# Designing a nanobody against a ribonuclease P protein

The target is the ribonuclease P protein component from Pelomicrobium: MTLTVRPHSLPKAARLRQPGEFRAVFESRRSFAGRYFQVFARRNGLGMARLGLVVSRKVAPRAVDRNYAKRIAREVFRQRRASLGAEDIVVRLKRAIPRAEGIAAQQELAALMERIAPCRAS

The starting binder is this nanobody: QVQLVESGGGLVQAGGSLRLSCAASGFLSNLILMAWYRQAPGKEREWVAAIFADSGSTRYADSVKGRFTISRDNAKNTVYLQMNSLKPEDTAVYYCNVLTMAGSDDVEEYWGQGTQVTVSA

In silico complex, binder last:
């Protein structure tokens, strides 16, 4: 049993950290949107999935709301990392997520990632 | 803090031209992109064009390709949208959008207040 939980924070290798990495994802034109999130994706050639987050103060003025949205995005990504494959993923928050709507937001993001990662790339 | 101010909107007849400007106050380190969006009455805000900071490459929505040109003046922290061959369906509030890196894995997103473009038939 591990008690030292980095609260599902991602290692640096699984994060997008440079402007050019975000540009590459945005240039791919692969995106899907729901009520809370828009997700962009690009194949990377690294053999692993990576995550970038866009959670603006305009969308979520309070830090607690931004952190909540980030936690949701990181947790859904962590659960799906293996199935996503070699994809760079950017998750952009479209609106703040009330706590009462957290499960719906998680389900939405999981569905968006499934549409991006699938499946049958021939 | 970054503030974005759009200008250059107005009323123009179909077939005419306008040039929008967006001036960013403050900074431009670690800029990812500058972009234009628009929102027509009763419709969702839609992306129009983007220019990427590291490459200078540009991208356009299909509805404006060939008619609109995005460009950037790095010295003035300003992005432009040259809109030619305007159509009534281009009528919208046009918004400036900027993405920057703010820390190791954080992206900051900024929006302007918008400038109205009205294209009469």
């Amino acid at each position: 049993m591990t008690l030292t939980v980095r609260p599902h924070s991602l290692p640096k290798a699984a994060r997008l950290r440079q402007p050019g990495e975000f540009r590459a994802v945005f240039e791919s034109r692969r995106s899907f949107a729901g009520r809370y999130f828009q997700v962009f994706a690009r194949r990377n050639g690294l053999g692993m999935a990576r995550l970038g987050l866009v959670v603006s103060r305009k969308v979520a003025p309070r830090a607690v709301d931004r952190n909540y949205a980030k936690r949701i995005a990181r947790e859904v990504f962590r659960q799906r990392r293996a199935s996503l494959g070699a994809e760079d993923i950017v998750v952009r928050l479209k609106r703040a997520i009330p706590r009462a709507e957290g499960i719906a937001a998680q389900q939405e993001l999981a569905a968006l990632m499934e549409r991006i990662a699938p499946c049958r790339a021939s | 803090q970054v503030q974005l101010v759009e200008s250059g909107g107005g009323l123009v007849q179909a077939g005419g031209s306008l040039r929008l400007s967006c001036a960013a106050s403050g900074f431009l380190s670690n800029l990812i992109l500058m972009a234009w969006y628009r929102q027509a009455p009763g419709k969702e805000r839609e992306w129009v064009a983007a220019i990427f900071a590291d490459s200078g490459s540009t991208r356009y929505a299909d509805s404006v390709k060939g008619r609109f040109t995005i460009s950037r003046d790095n010295a003035k922290n300003t992005v432009y949208l040259q809109m030619n061959s305007l159509k009534p369906e281009d009528t919208a509030v046009y918004y400036c959008n900027v993405l920057t890196m703010a820390g190791s894995d954080d992206v900051e997103e900024y929006w302007g207040q918008g400038t109205q473009v009205t294209v009469s038939a």

The site includes a target helix carrying Pro19, Phe22, Arg23, Phe26 and Glu27, and a strand running from Leu51 to Val55. Basic target residues such as Arg15, Arg57, Lys70 and Arg92 also take part. The binder's CDR1 and CDR2 loops meet the helix, while CDR3 reaches both helix and strand. Numbering is sequential along each chain and follows no antibody scheme.

All structures and binding effects here are computed, not measured. Each design is made from, and compared with, the best one so far, called the parent.

1. M101G removes a CDR3 side chain that rests against the target's Arg17, Pro19 and Phe22. Predicted binding is greatly reduced, and the parent stays. No reliable complex emerges, probably because glycine leaves a nonpolar patch uncovered and loosens the loop.

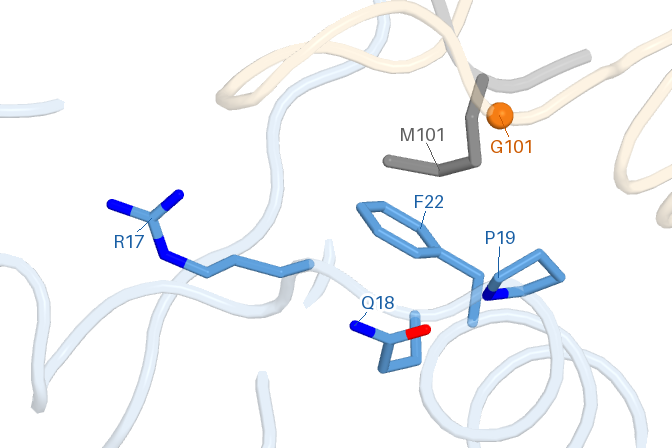
M101G beside target Arg17, Pro19 and Phe22, with the old side chain gray, the new one orange and target residues blue. The close-ups each come from a single predicted structure, whose polar contacts are dashed; only those that persist from model to model count as bonds in the text.

2. R59Y and M101Q come together. In CDR2, Arg59 hydrogen-bonds to the target backbone at Phe26 and Glu27, while the binder's Met101 covers target Pro19 and Phe22. The pair is predicted to be strongly deleterious and is dropped. The binder cannot be placed with confidence. Glutamine may be too polar for that patch, but either substitution could be responsible.

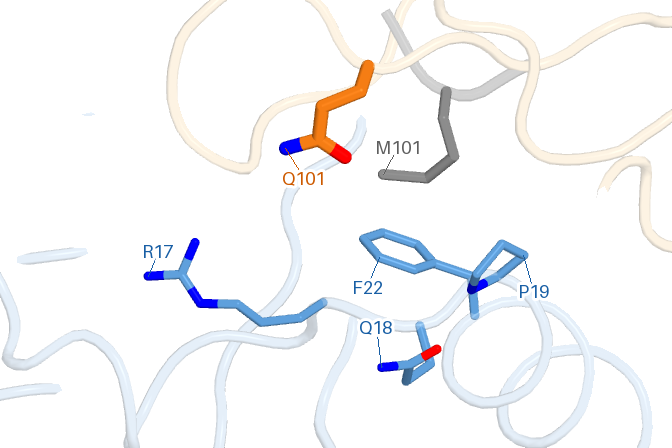
M101Q with target Arg17, Gln18, Pro19 and Phe22.

3. M101G returns alongside D106Q, which replaces a CDR3 aspartate salt-bridged to target Lys70. This design is predicted to bind far more weakly and is set aside. Its placement is uncertain, and since M101G alone has a similar effect, it says little about glutamine at 106.

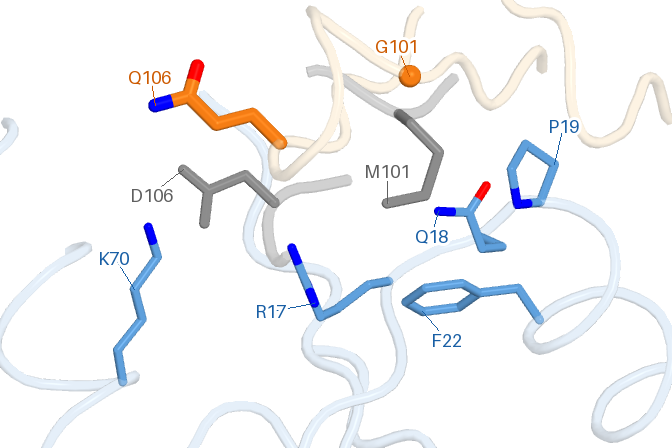
M101G and D106Q overlaid on the parent's pose, with target Pro19, Phe22 and Lys70.

4. D106L exchanges that same aspartate, the partner of target Lys70, for leucine. Predicted binding is improved, and this becomes the parent. Leu106 lies against target Leu53 and Lys70, and binder residues 105 and 107 gain backbone hydrogen bonds with Leu53. Nonpolar contact and closer pairing with the strand appear to outweigh the losses, which include a salt bridge from binder Asp105 to target Arg15.

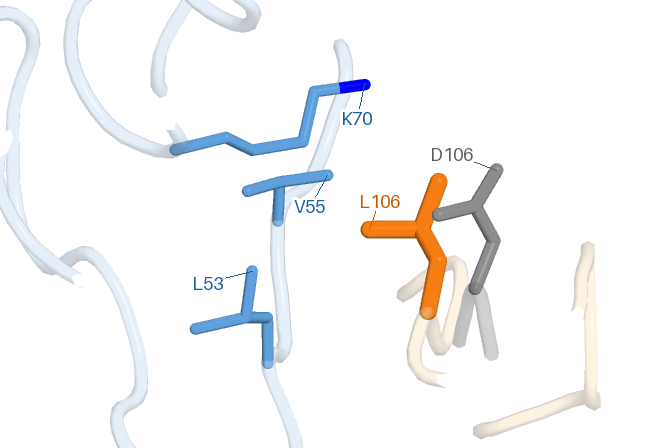
D106L with target Leu53, Val55 and Lys70.

5. V107E alters a CDR3 valine that touches target Phe22 and Val54 and pairs its backbone with Leu53 and Val55. The substitution is predicted to be highly deleterious, so valine stays. The model finds no convincing arrangement, plausibly because a carboxylate would have to shed water to sit among those nonpolar side chains.

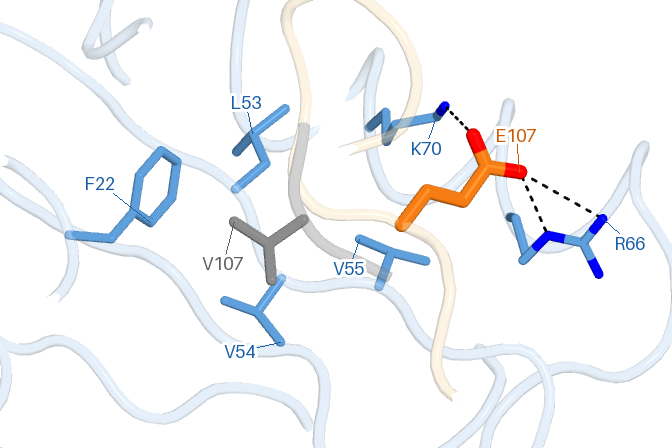
V107E with target Phe22, Leu53, Val54 and Val55.

6. S55D changes a CDR2 serine lying against target Arg23, and E108Q changes a CDR3 glutamate salt-bridged to target Arg57. Predicted binding is sharply reduced, and neither is kept. There is no dependable structure to inspect. The cost could come from the lost charge pair, the added acid, or both.

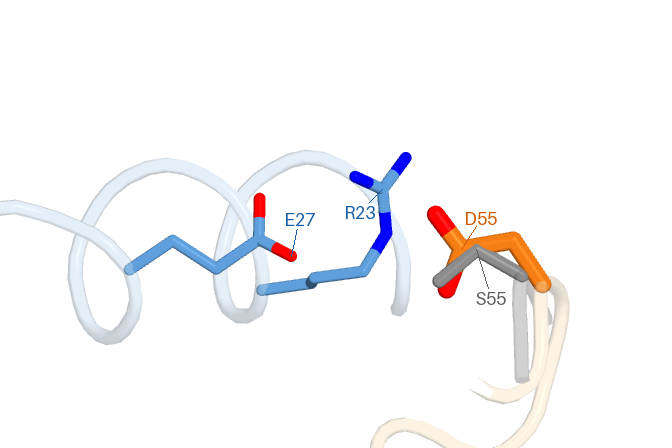
S55D overlaid on the parent's pose, with target Arg23 and Glu27.

7. M101L and D105G both fall in CDR3. Met101 sits by target Pro19 and Phe22, while Asp105 touches target Arg15, bonds to the Leu53 backbone and forms a salt bridge with Arg74. The design is predicted to bind more tightly, and both substitutions carry forward. Leu101 contacts target Arg17, Gln18 and Phe22, and Gly105 makes backbone hydrogen bonds with target Leu16 as well as Leu53. Leucine may preserve the nonpolar cover while glycine lets the loop settle closer, though their effects are not separated.

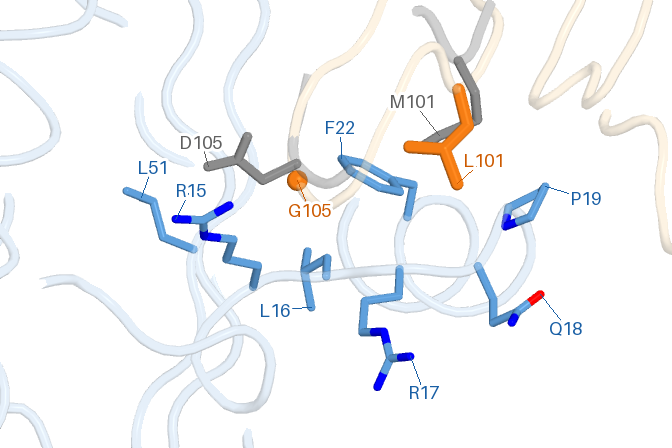
M101L and D105G with target Arg15, Leu16, Arg17 and Phe22.

8. F52N replaces a CDR2 ring that lies across target Arg23, Phe26 and Glu27. Much weaker binding is predicted, and the parent stands. No trustworthy binding geometry results. A small, polar asparagine probably cannot supply the broad contact that phenylalanine makes with the helix.

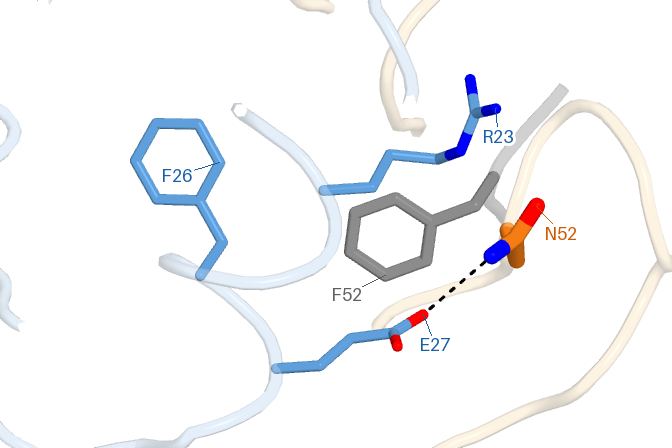
F52N with target Arg23, Phe26 and Glu27.

9. D54G and S104K change a CDR2 aspartate salt-bridged to target Arg23 and a CDR3 serine touching target Arg15. Together they are predicted to be deleterious and are not kept. Gly54 only grazes Arg23, and Lys104 comes near the target's Lys12. The missing salt bridge and the repulsion could each contribute, and new CDR1 contacts with the helix apparently fail to compensate.

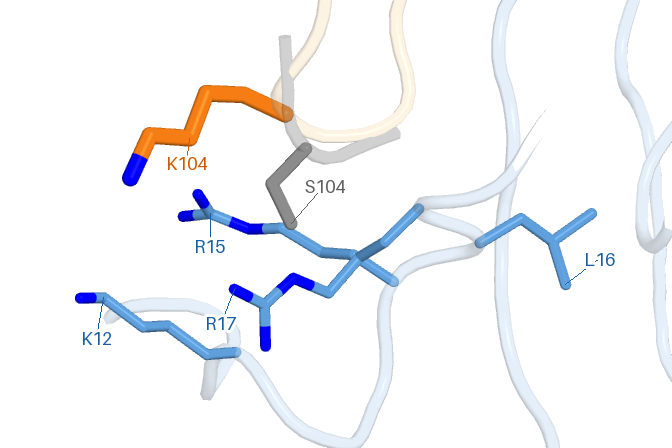
S104K with target Lys12, Arg15, Leu16 and Arg17.

10. R59E reverses the charge of a binder arginine that, in this parent, forms a salt bridge with target Glu27. Predicted binding is greatly reduced, so arginine remains. The modelled complex is unreliable, but placing one acid next to another is a likely cause.

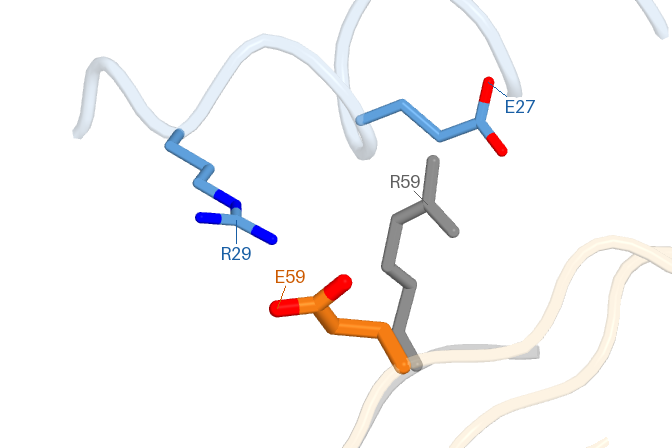
R59E overlaid on the parent's pose, with target Glu27 and Arg29.

11. L99M swaps a CDR3 leucine resting on target Phe26 for methionine. The substitution is predicted to be beneficial and joins the parent. Met99 reaches target Val54 as well as Phe26, and binder Val107 and Glu109 regain backbone hydrogen bonds to target Val55 that were lost in design 7. The longer, flexible side chain seems suited to spanning helix and strand.

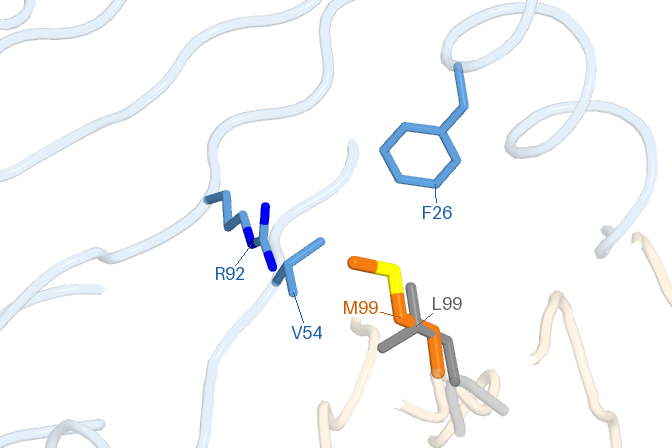
L99M with target Phe26, Val54 and Arg92.

12. G105W and E109W put two tryptophans into CDR3. Gly105 bonds to the target backbone at Leu16 and Leu53, while Glu109 runs along target Val54 to Ser56 and pairs its charge with Arg92. The design is predicted to bind far more weakly and is discarded. No clear binding mode is found. Crowding at 105 and loss of the salt bridge are both plausible reasons.

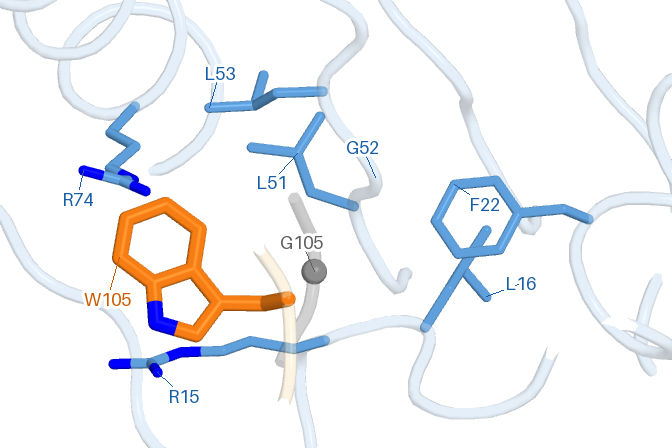
G105W overlaid on the parent's pose, with target Arg15, Leu16, Gly52 and Leu53.

13. S55D now appears alone, at the binder serine that touches target Arg23. It is predicted to be strongly deleterious, and serine stays. This substitution could therefore account for design 6 by itself. An acid near an arginine might look attractive, and without a credible structure the contacts do not explain the result. Repulsion from binder Asp54 or target Glu27 is one possibility.

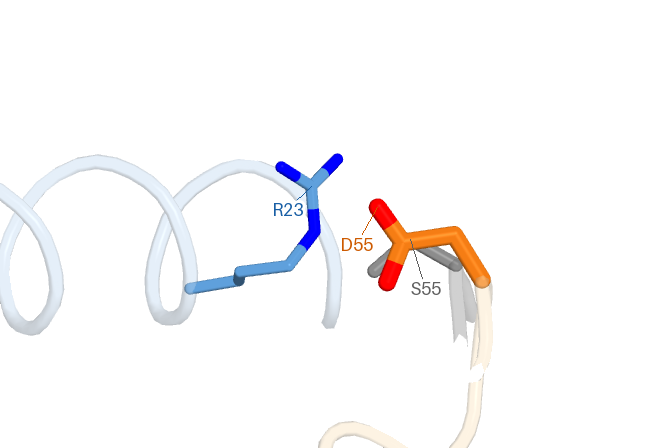
S55D overlaid on the parent's pose, with target Arg23.

14. F52V changes the binder ring on target Arg23, Phe26 and Glu27, while N97Q lengthens a CDR3 residue that just brushes target Arg92. Predicted binding is reduced, and the parent is retained. Val52 meets the same helix residues and Gln97 remains peripheral, but binder Tyr37 loses its hydrogen bond to Arg92. Valine may cover the helix less fully, although N97Q could share the blame.

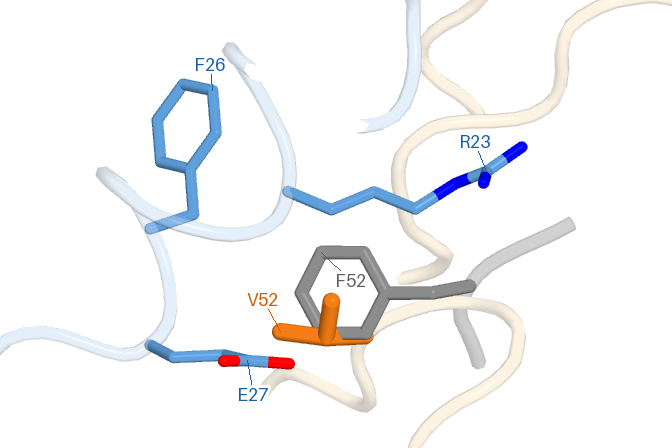
F52V with target Arg23, Phe26 and Glu27.

15. G105V and L106F enlarge the binder glycine bonded to target Leu16 and Leu53 and the leucine resting on target Lys70. Predicted binding is much reduced, and neither is adopted. Val105 keeps those bonds and adds contact with target Arg15 and Gly52, while Phe106 still meets Lys70. Binder Glu109, however, loses its backbone bond to target Val55. Extra bulk may strain the strand pairing, but the contacts hardly explain so large a drop.

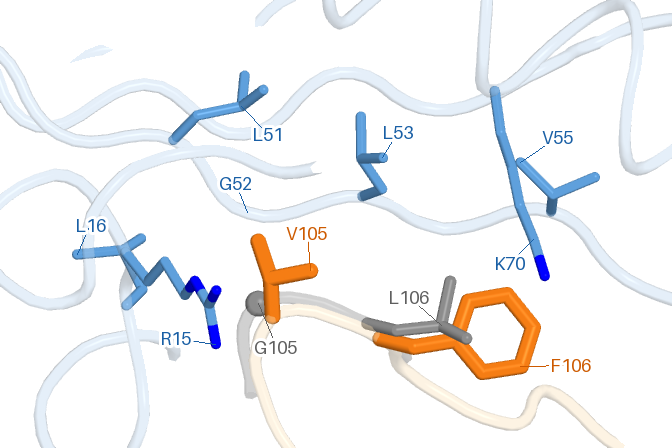
G105V and L106F with target Arg15, Leu16, Gly52, Leu53 and Lys70.

The best design carries L99M, M101L, D105G and D106L. Its modelled interface is confident, and it is predicted to bind far more tightly than the start.

Its sequence is: QVQLVESGGGLVQAGGSLRLSCAASGFLSNLILMAWYRQAPGKEREWVAAIFADSGSTRYADSVKGRFTISRDNAKNTVYLQMNSLKPEDTAVYYCNVMTLAGSGLVEEYWGQGTQVTVSA

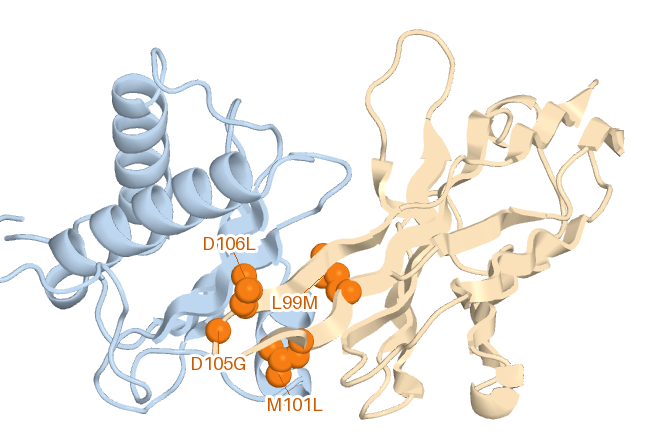
The final complex, with the target pale blue, the binder pale orange and side chains that differ from the start as orange spheres.

Against this target, the predictions favor a CDR3 that pairs its backbone with the target strand at Leu53 and Val55 and surrounds that pairing with nonpolar side chains. On the binder, that means methionine at 99, leucine at 101 and 106, valine at 107 and a compact glycine at 105. In CDR2, they favor an aromatic Phe52 across the helix.

Around this core, the favored design keeps binder Asp54, Arg59 and Glu109 opposite target Arg23, Glu27 and Arg92, respectively, though only position 59 is tested alone. The predictions argue against acids at binder positions 55, 59 and 107, glycine at 101 and asparagine at 52. Less certainly, because the evidence comes from paired substitutions, they also disfavor bulk at 105 and a positive charge at 104.